Biochemist: The target is an NTF2 fold immunity protein from Microbulbifer.

Target sequence: MTTTIALLLLVSAPSFASECNRELAKEVGIKAIKSKFPNEHKEHKPFAVAADKQFWFVVPAVVGKYSRGGGAPEAVIEKKSCRVVRVSLAK

Starting nanobody, numbered sequentially along the chain: QVQLQESGGGLVQAGGSLRLSCAASGSTLDFPVMGWYRQAPGKQRELVAAIIDDSITIYANSVKGRFTISRDNAANTVYLQMNSLKPEDTAVYYCNVQQLRRGAYFYDYWGQGTQVTVSS

Predicted complex (target, then binder):
Amino acid sequence: MTTTIALLLLVSAPSFASECNRELAKEVGIKAIKSKFPNEHKEHKPFAVAADKQFWFVVPAVVGKYSRGGGAPEAVIEKKSCRVVRVSLAK
Amino acid sequence: QVQLQESGGGLVQAGGSLRLSCAASGSTLDFPVMGWYRQAPGKQRELVAAIIDDSITIYANSVKGRFTISRDNAANTVYLQMNSLKPEDTAVYYCNVQQLRRGAYFYDYWGQGTQVTVSS
Repeated sequence: MTTTIALLLLVSAPSFASECNRELAKEVGIKAIKSKFPNEHKEHKPFAVAADKQFWFVVPAVVGKYSRGGGAPEAVIEKKSCRVVRVSLAK
Repeated sequence: QVQLQESGGGLVQAGGSLRLSCAASGSTLDFPVMGWYRQAPGKQRELVAAIIDDSITIYANSVKGRFTISRDNAANTVYLQMNSLKPEDTAVYYCNVQQLRRGAYFYDYWGQGTQVTVSS
């Protein structure tokens, strides 16, 4: 809880980072994919979001036939913390 | 398990309009990607339109400006409004929805197809 610091500034923000919704998870996941796998990020746009009870999954929206070769990226974000717990490529 | 039911196909004169619907039923009805494909005799199945999340739409170049994809999440239904139809739009149209899975990128579910025939 370091929100004490954020509260002392000016707040603060509309929808601050503690709310790990679909939109934030998509942004966080895409940034993580771009950082770790910049080529695959470029090659596999656009991305979509899926979920289970505990995680958000940011993955390519595969539309049409496999339009890109190999290595599609995935980011997994924990809902409770909005922390990226995995960024990987599938074969 | 997901079942898809297309409707709205038929015979129409060139310049006419049709609206296709595809209703999903079953379990786990969250589809980040929904779309329409078509297959004419002797040709490979091709993408017509897709809608990703609720915002990004993708169209084949041959249908841009004439076709509009939309979805109603409360009804678990995806639509294709087809205007200014041409004989080359004649095909079986298939609904497709994708469930994204951890460790597997997607499962595809396909409808049985609905015939669209555009007479010249």

Structural biologist: The structures are predictions and every outcome comes from scoring them, so nothing here is measured.

Biochemist: The first step is I52->F in the binder's CDR2. What happens?

Structural biologist: I52 rests against target P46, A48, A61 and V63. The mutant is expected to be a much weaker binder. It cannot be placed reliably, perhaps because the ring is too bulky for that patch. I52 stays.

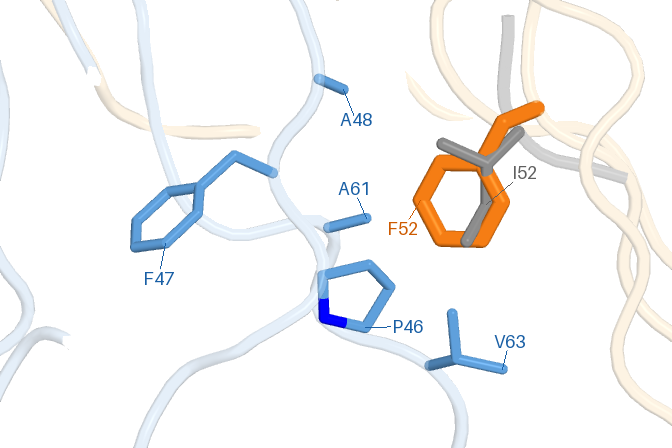
I52->F overlaid on the earlier pose, with the old side chain gray, the new one orange, and target residues including P46, A48, A61 and V63 blue. Throughout, dashed lines are the polar contacts of just the one model drawn; only those that persist from model to model count as bonds in the text.

Biochemist: What about I56->Y, in the same loop?

Structural biologist: I56 only grazes target K26 and P46. The mutation is predicted to be harmless, without being a gain. Tyrosine leans on target P46, which apparently adds little, so I56 remains.

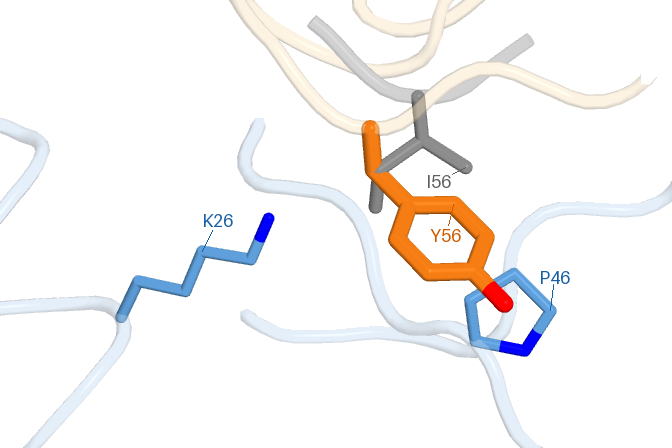
I56->Y with target K26 and P46.

Biochemist: And D53->T, also in CDR2?

Structural biologist: D53 forms a salt bridge with target K26 and touches target A48. The predicted effect is strongly negative. No dependable binding arrangement emerges, plausibly because threonine lacks the charge to pair with the lysine. The working design is unchanged.

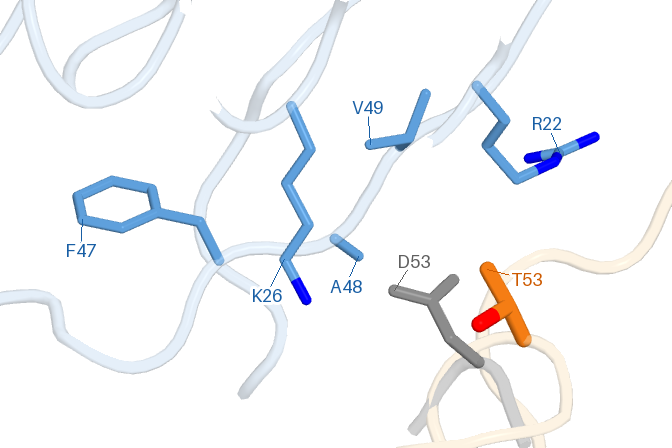
D53->T with target R22, K26, A48 and V49.

Biochemist: How does Y105->L in CDR3 fare?

Structural biologist: Y105 has no consistent target contact here. The variant is about level by the score and is not adopted. Leucine finds no partner either. Binder D53 gains a salt bridge to target R22 while binder I52 loses target V63, changes that may cancel.

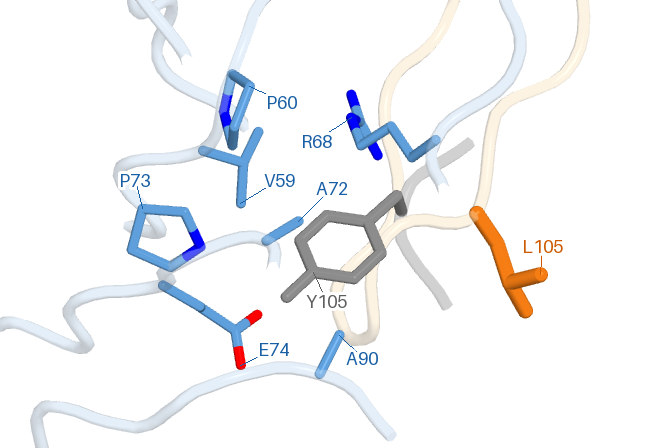
Y105->L with target V59, R68, A72 and A90.

Biochemist: And next door, F106->Y?

Structural biologist: F106 lies against target V62. This mutation is expected to help, and it enters the working design. Tyrosine keeps that contact, although binder I52 loses target V63 and binder L100 loses target A50. The hydroxyl offers a hydrogen-bonding group, but the contacts at this step don't explain the gain.

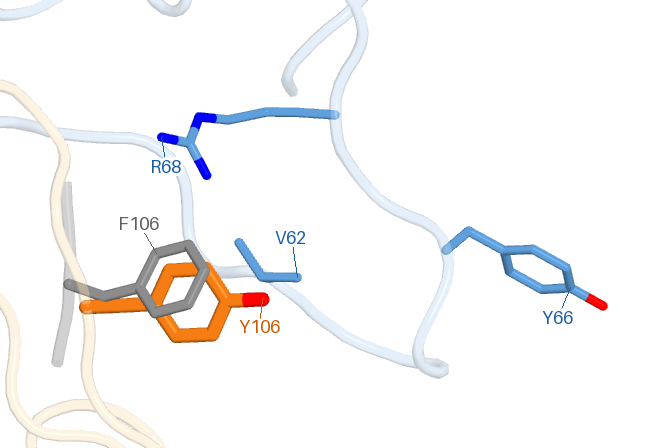
F106->Y with target V62, Y66 and R68.

Biochemist: What comes of S55->D in CDR2 together with Q98->K in CDR3?

Structural biologist: S55 just brushes target K26, while Q98 touches target V62 and hydrogen-bonds to its backbone. The pair is superior by the score, and both carry forward. D55 forms a salt bridge with target K26, whereas K98 only skims target A61 and V62. Among other rearrangements, binder D30 gains a hydrogen bond to the backbone of target A51. The new charge pair may contribute, but neither mutation can be credited alone.

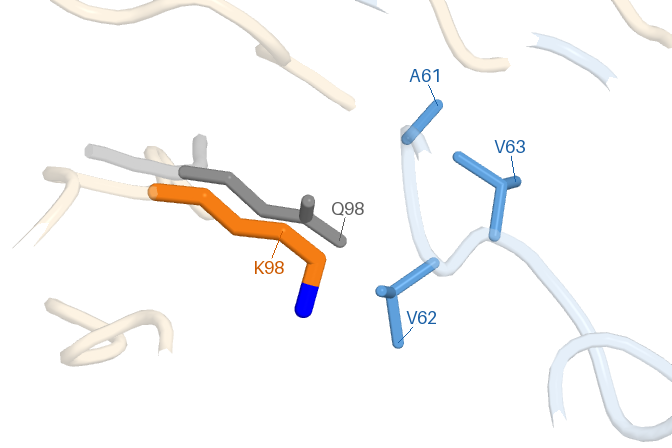
Q98->K with target A61, V62 and V63.

Biochemist: What does L100->R do in CDR3?

Structural biologist: L100 sits on target strand residues A50, F57 and V59. The variant is expected to be a stronger binder and becomes the working design. Arginine still touches target A50 and F57 and adds a salt bridge to target E74. Its long stem probably stands in for leucine while its tip reaches the acid, outweighing repulsion from nearby target R86.

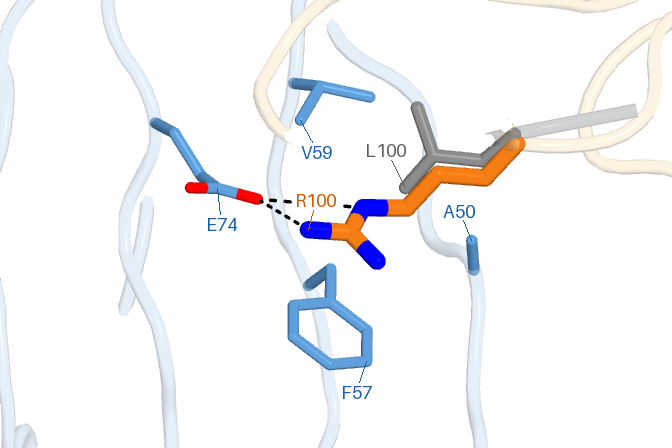
L100->R with target A50, F57, V59 and E74.

Biochemist: Suppose K98->A is combined with R100->L?

Structural biologist: In this model K98 touches target V62, and R100 engages target A50, F57 and E74. The combination is far inferior by the score and is dropped. The binder shifts, with A98 lacking a steady partner and L100 touching only target V59. Losing the salt bridge likely matters, though shortening residue 98 may too.

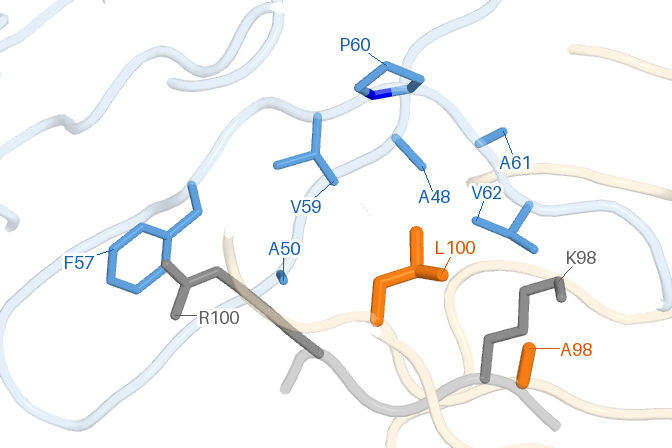
R100->L and K98->A with target A50, F57, V59 and V62.

Biochemist: How about R101->K with Y105->L, both in CDR3?

Structural biologist: R101 has no lasting contact, but Y105 now lies against target R68 and A90 and hydrogen-bonds to the backbone of target K91. The predicted effect is positive, so both join the working design. Neither new residue holds a contact. Binder D53 gains packing against target K26, and binder A104 loses target A72. These changes don't clearly account for the improvement.

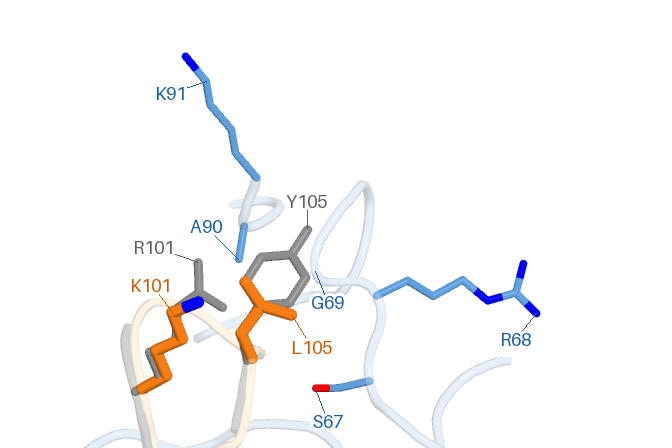
Y105->L and R101->K with target R68, A90 and K91.

Biochemist: What of D53->E in CDR2 plus Y106->I in CDR3?

Structural biologist: D53 pairs with target K26, nestles against target A48 and V49, and hydrogen-bonds to the latter's backbone. Y106 touches target V62 and now hydrogen-bonds to the backbone of target P60. Together the mutations are expected to hurt badly, and neither is kept. The binder moves: E53 keeps the backbone bond but pairs with target R22, binder D30 loses that partner, and I106 meets target V59. The longer acid, the missing ring or both may pull the interface out of register.

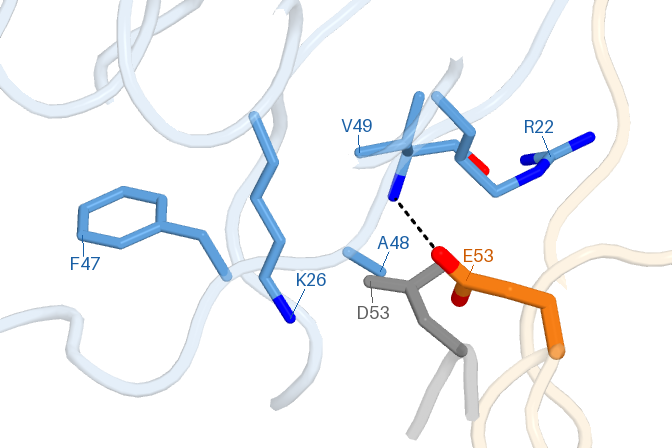
D53->E with target R22, K26, A48 and V49.

Biochemist: And Y106->M with D108->I, within CDR3?

Structural biologist: Y106 holds target P60 and V62, while D108 has no regular partner on the target. This step is predicted to be very harmful and is set aside. The binder's placement becomes uncertain. Methionine cannot supply tyrosine's hydroxyl, but either mutation could be responsible.

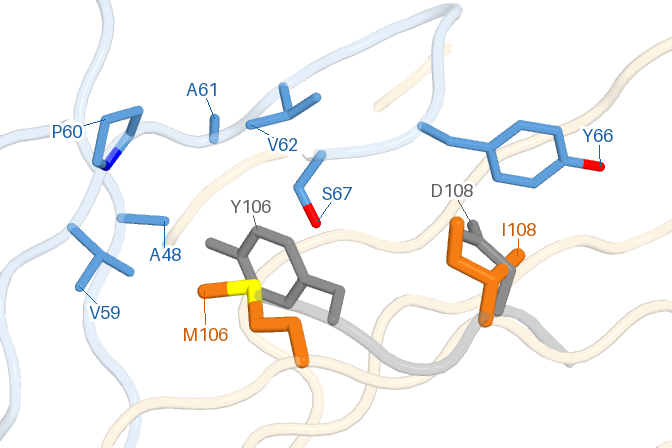
Y106->M and D108->I overlaid on the earlier pose, with target V59, P60, V62 and Y66.

Biochemist: What does R100->Q do by itself?

Structural biologist: R100 covers target A50 and F57 and pairs with target E74. The mutant is expected to bind far more weakly, so arginine stays. The complex is no longer predicted with confidence. Glutamine is shorter and neutral, which supports the idea that reach and positive charge matter here.

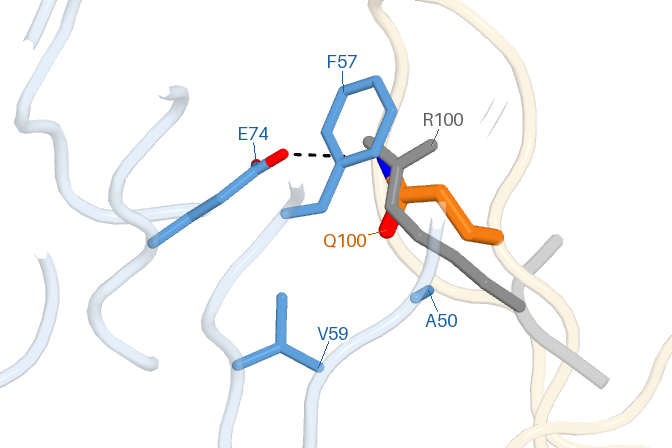
R100->Q with target A50, F57, V59 and E74.

Biochemist: Back in CDR2, what about D53->S?

Structural biologist: D53 contacts target K26, A48 and V49. Serine is far inferior by the score and is rejected. As with threonine, the binder finds no reliable position, suggesting that a hydroxyl cannot replace the carboxylate beside target K26.

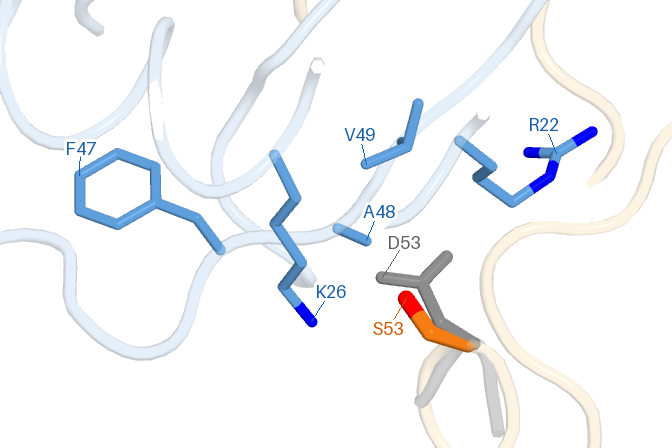
D53->S overlaid on the earlier pose, with target R22, K26, A48 and V49.

Biochemist: And A104->L in CDR3?

Structural biologist: A104 tucks against target V59. The predicted effect is strongly negative, and alanine remains. Despite its size, leucine makes no stable target contact, so it may not fit where the methyl group does.

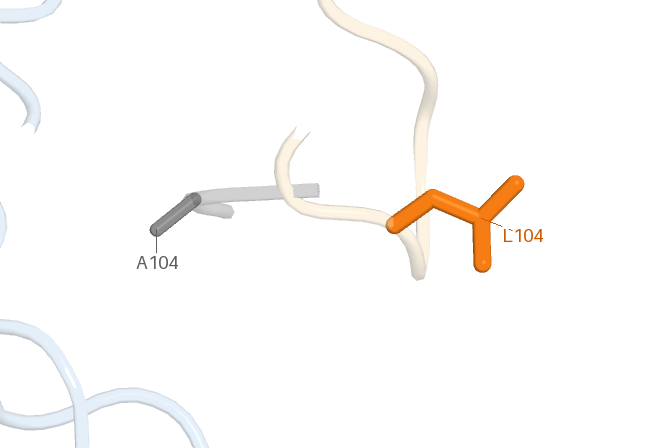
A104->L, with the old binder laid onto the new pose.

Biochemist: How does V33->I in CDR1 fare alongside R100->L?

Structural biologist: V33 touches target A61, and R100 spans target A50, F57 and E74. The pair is expected to hurt greatly and is discarded. I33 adds target A48, and L100 keeps the nonpolar contacts without the salt bridge. The binder shifts, taking its I52 and I58 off target V63. The lost charge fits the other results at position 100, but the extra bulk at 33 may contribute.

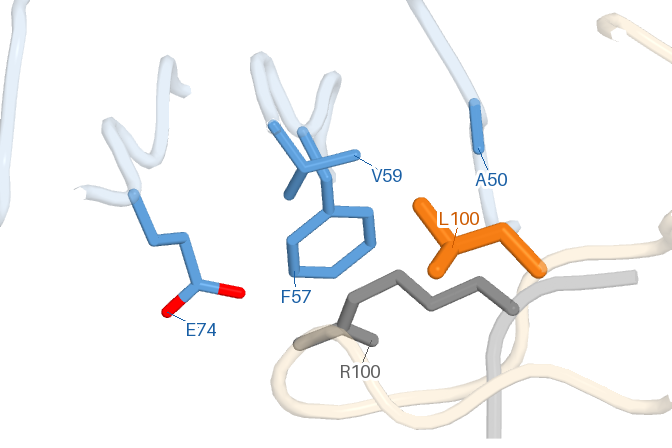
R100->L with target A50, F57, V59 and E74.

Biochemist: What happens with D108->N in CDR3?

Structural biologist: D108 makes no persistent contact with the target. The mutation is predicted to be very harmful, so aspartate stays. No trustworthy placement results, and direct contacts don't explain why. The charge might help maintain the loop's shape.

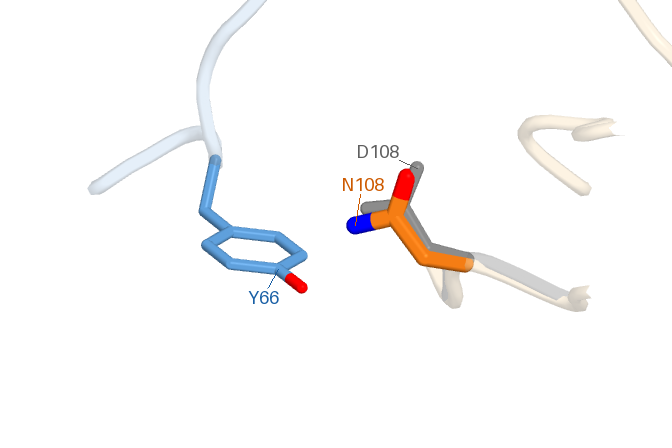
D108->N overlaid on the earlier pose, with target Y66.

Biochemist: And D55->G in CDR2 with A104->V in CDR3?

Structural biologist: D55 pairs with target K26, and A104 meets target V59. This variant is expected to be a much weaker binder and is not retained. Neither replacement keeps a steady contact. Binder D54 picks up a salt bridge to target K26, but binder D53 loses its own. Disrupted charge pairing, crowding at 104 or both could be the cause.

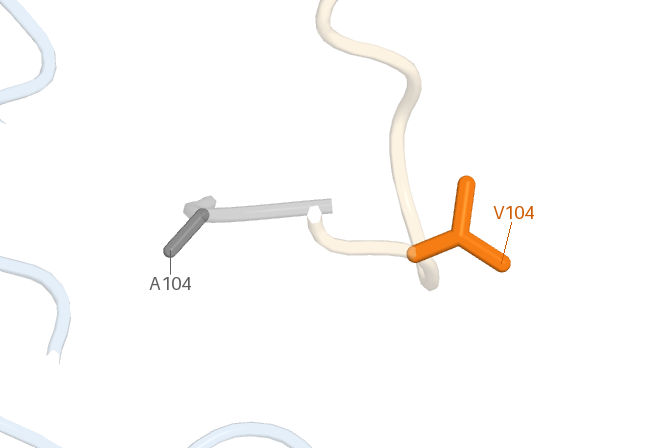
A104->V, with the old binder laid onto the new pose.

Biochemist: What about K98->G in CDR3?

Structural biologist: K98 has only glancing contact with target A61 and V62. Glycine is far inferior by the score, so lysine stays. The binding geometry becomes uncertain, which such light contacts hardly explain. Since the variant containing alanine here also fares poorly, a longer side chain may support the loop's base.

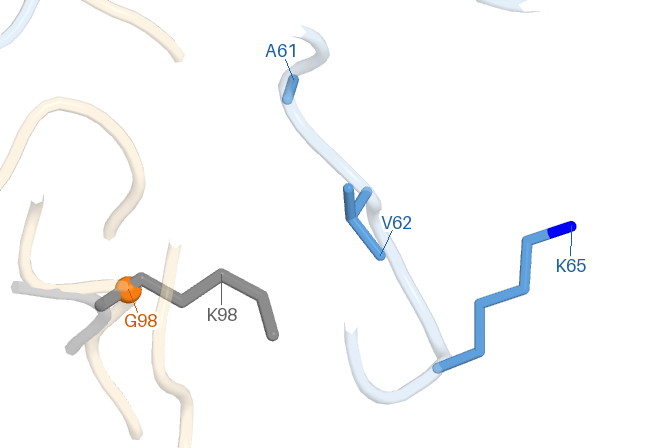
K98->G overlaid on the earlier pose, with target A61, V62 and K65.

Biochemist: Which design comes out best overall?

Structural biologist: The one carrying S55->D, Q98->K, L100->R, R101->K, Y105->L and F106->Y. It is far superior to the start by the score, and its interface is predicted with confidence.

Final sequence: QVQLQESGGGLVQAGGSLRLSCAASGSTLDFPVMGWYRQAPGKQRELVAAIIDDDITIYANSVKGRFTISRDNAANTVYLQMNSLKPEDTAVYYCNVKQRKRGALYYDYWGQGTQVTVSS

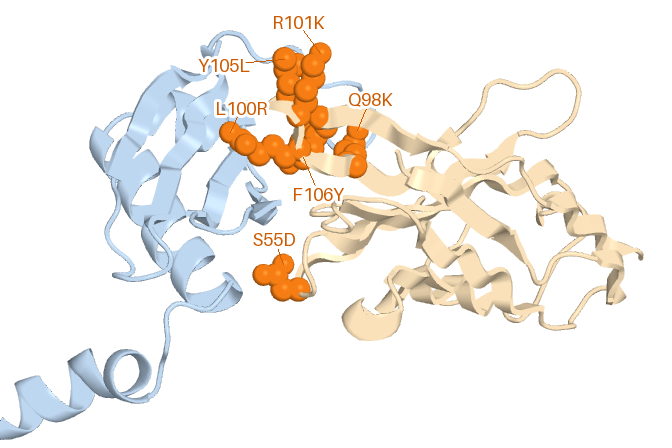
The final complex, with the target pale blue, the binder pale orange and side chains that differ from the start as orange spheres.

Biochemist: So what does this target want from a binder?

Structural biologist: The predictions favor a closely fitted nonpolar center flanked by charge pairs. Binder L47, A50, I52 and I58 gather around target V63, binder V33 meets target A61, and binder P32 covers target V49 and A50. Tyrosines at binder 37 and 106 hydrogen-bond to the backbone of target G64 and P60, respectively.

On one flank, aspartates suit the target's basic helix residues: binder D30 pairs with target R22, and binder D53 and D55 with target K26. On the other, arginine at binder 100 lies across target A50 and F57 to reach target E74.

In the binder, the predictions argue against more bulk at 52 or 104, neutral residues at 53 or 100, and glycine at 98. They also favor keeping D108, a reminder that a residue without a steady target contact is not always free to change.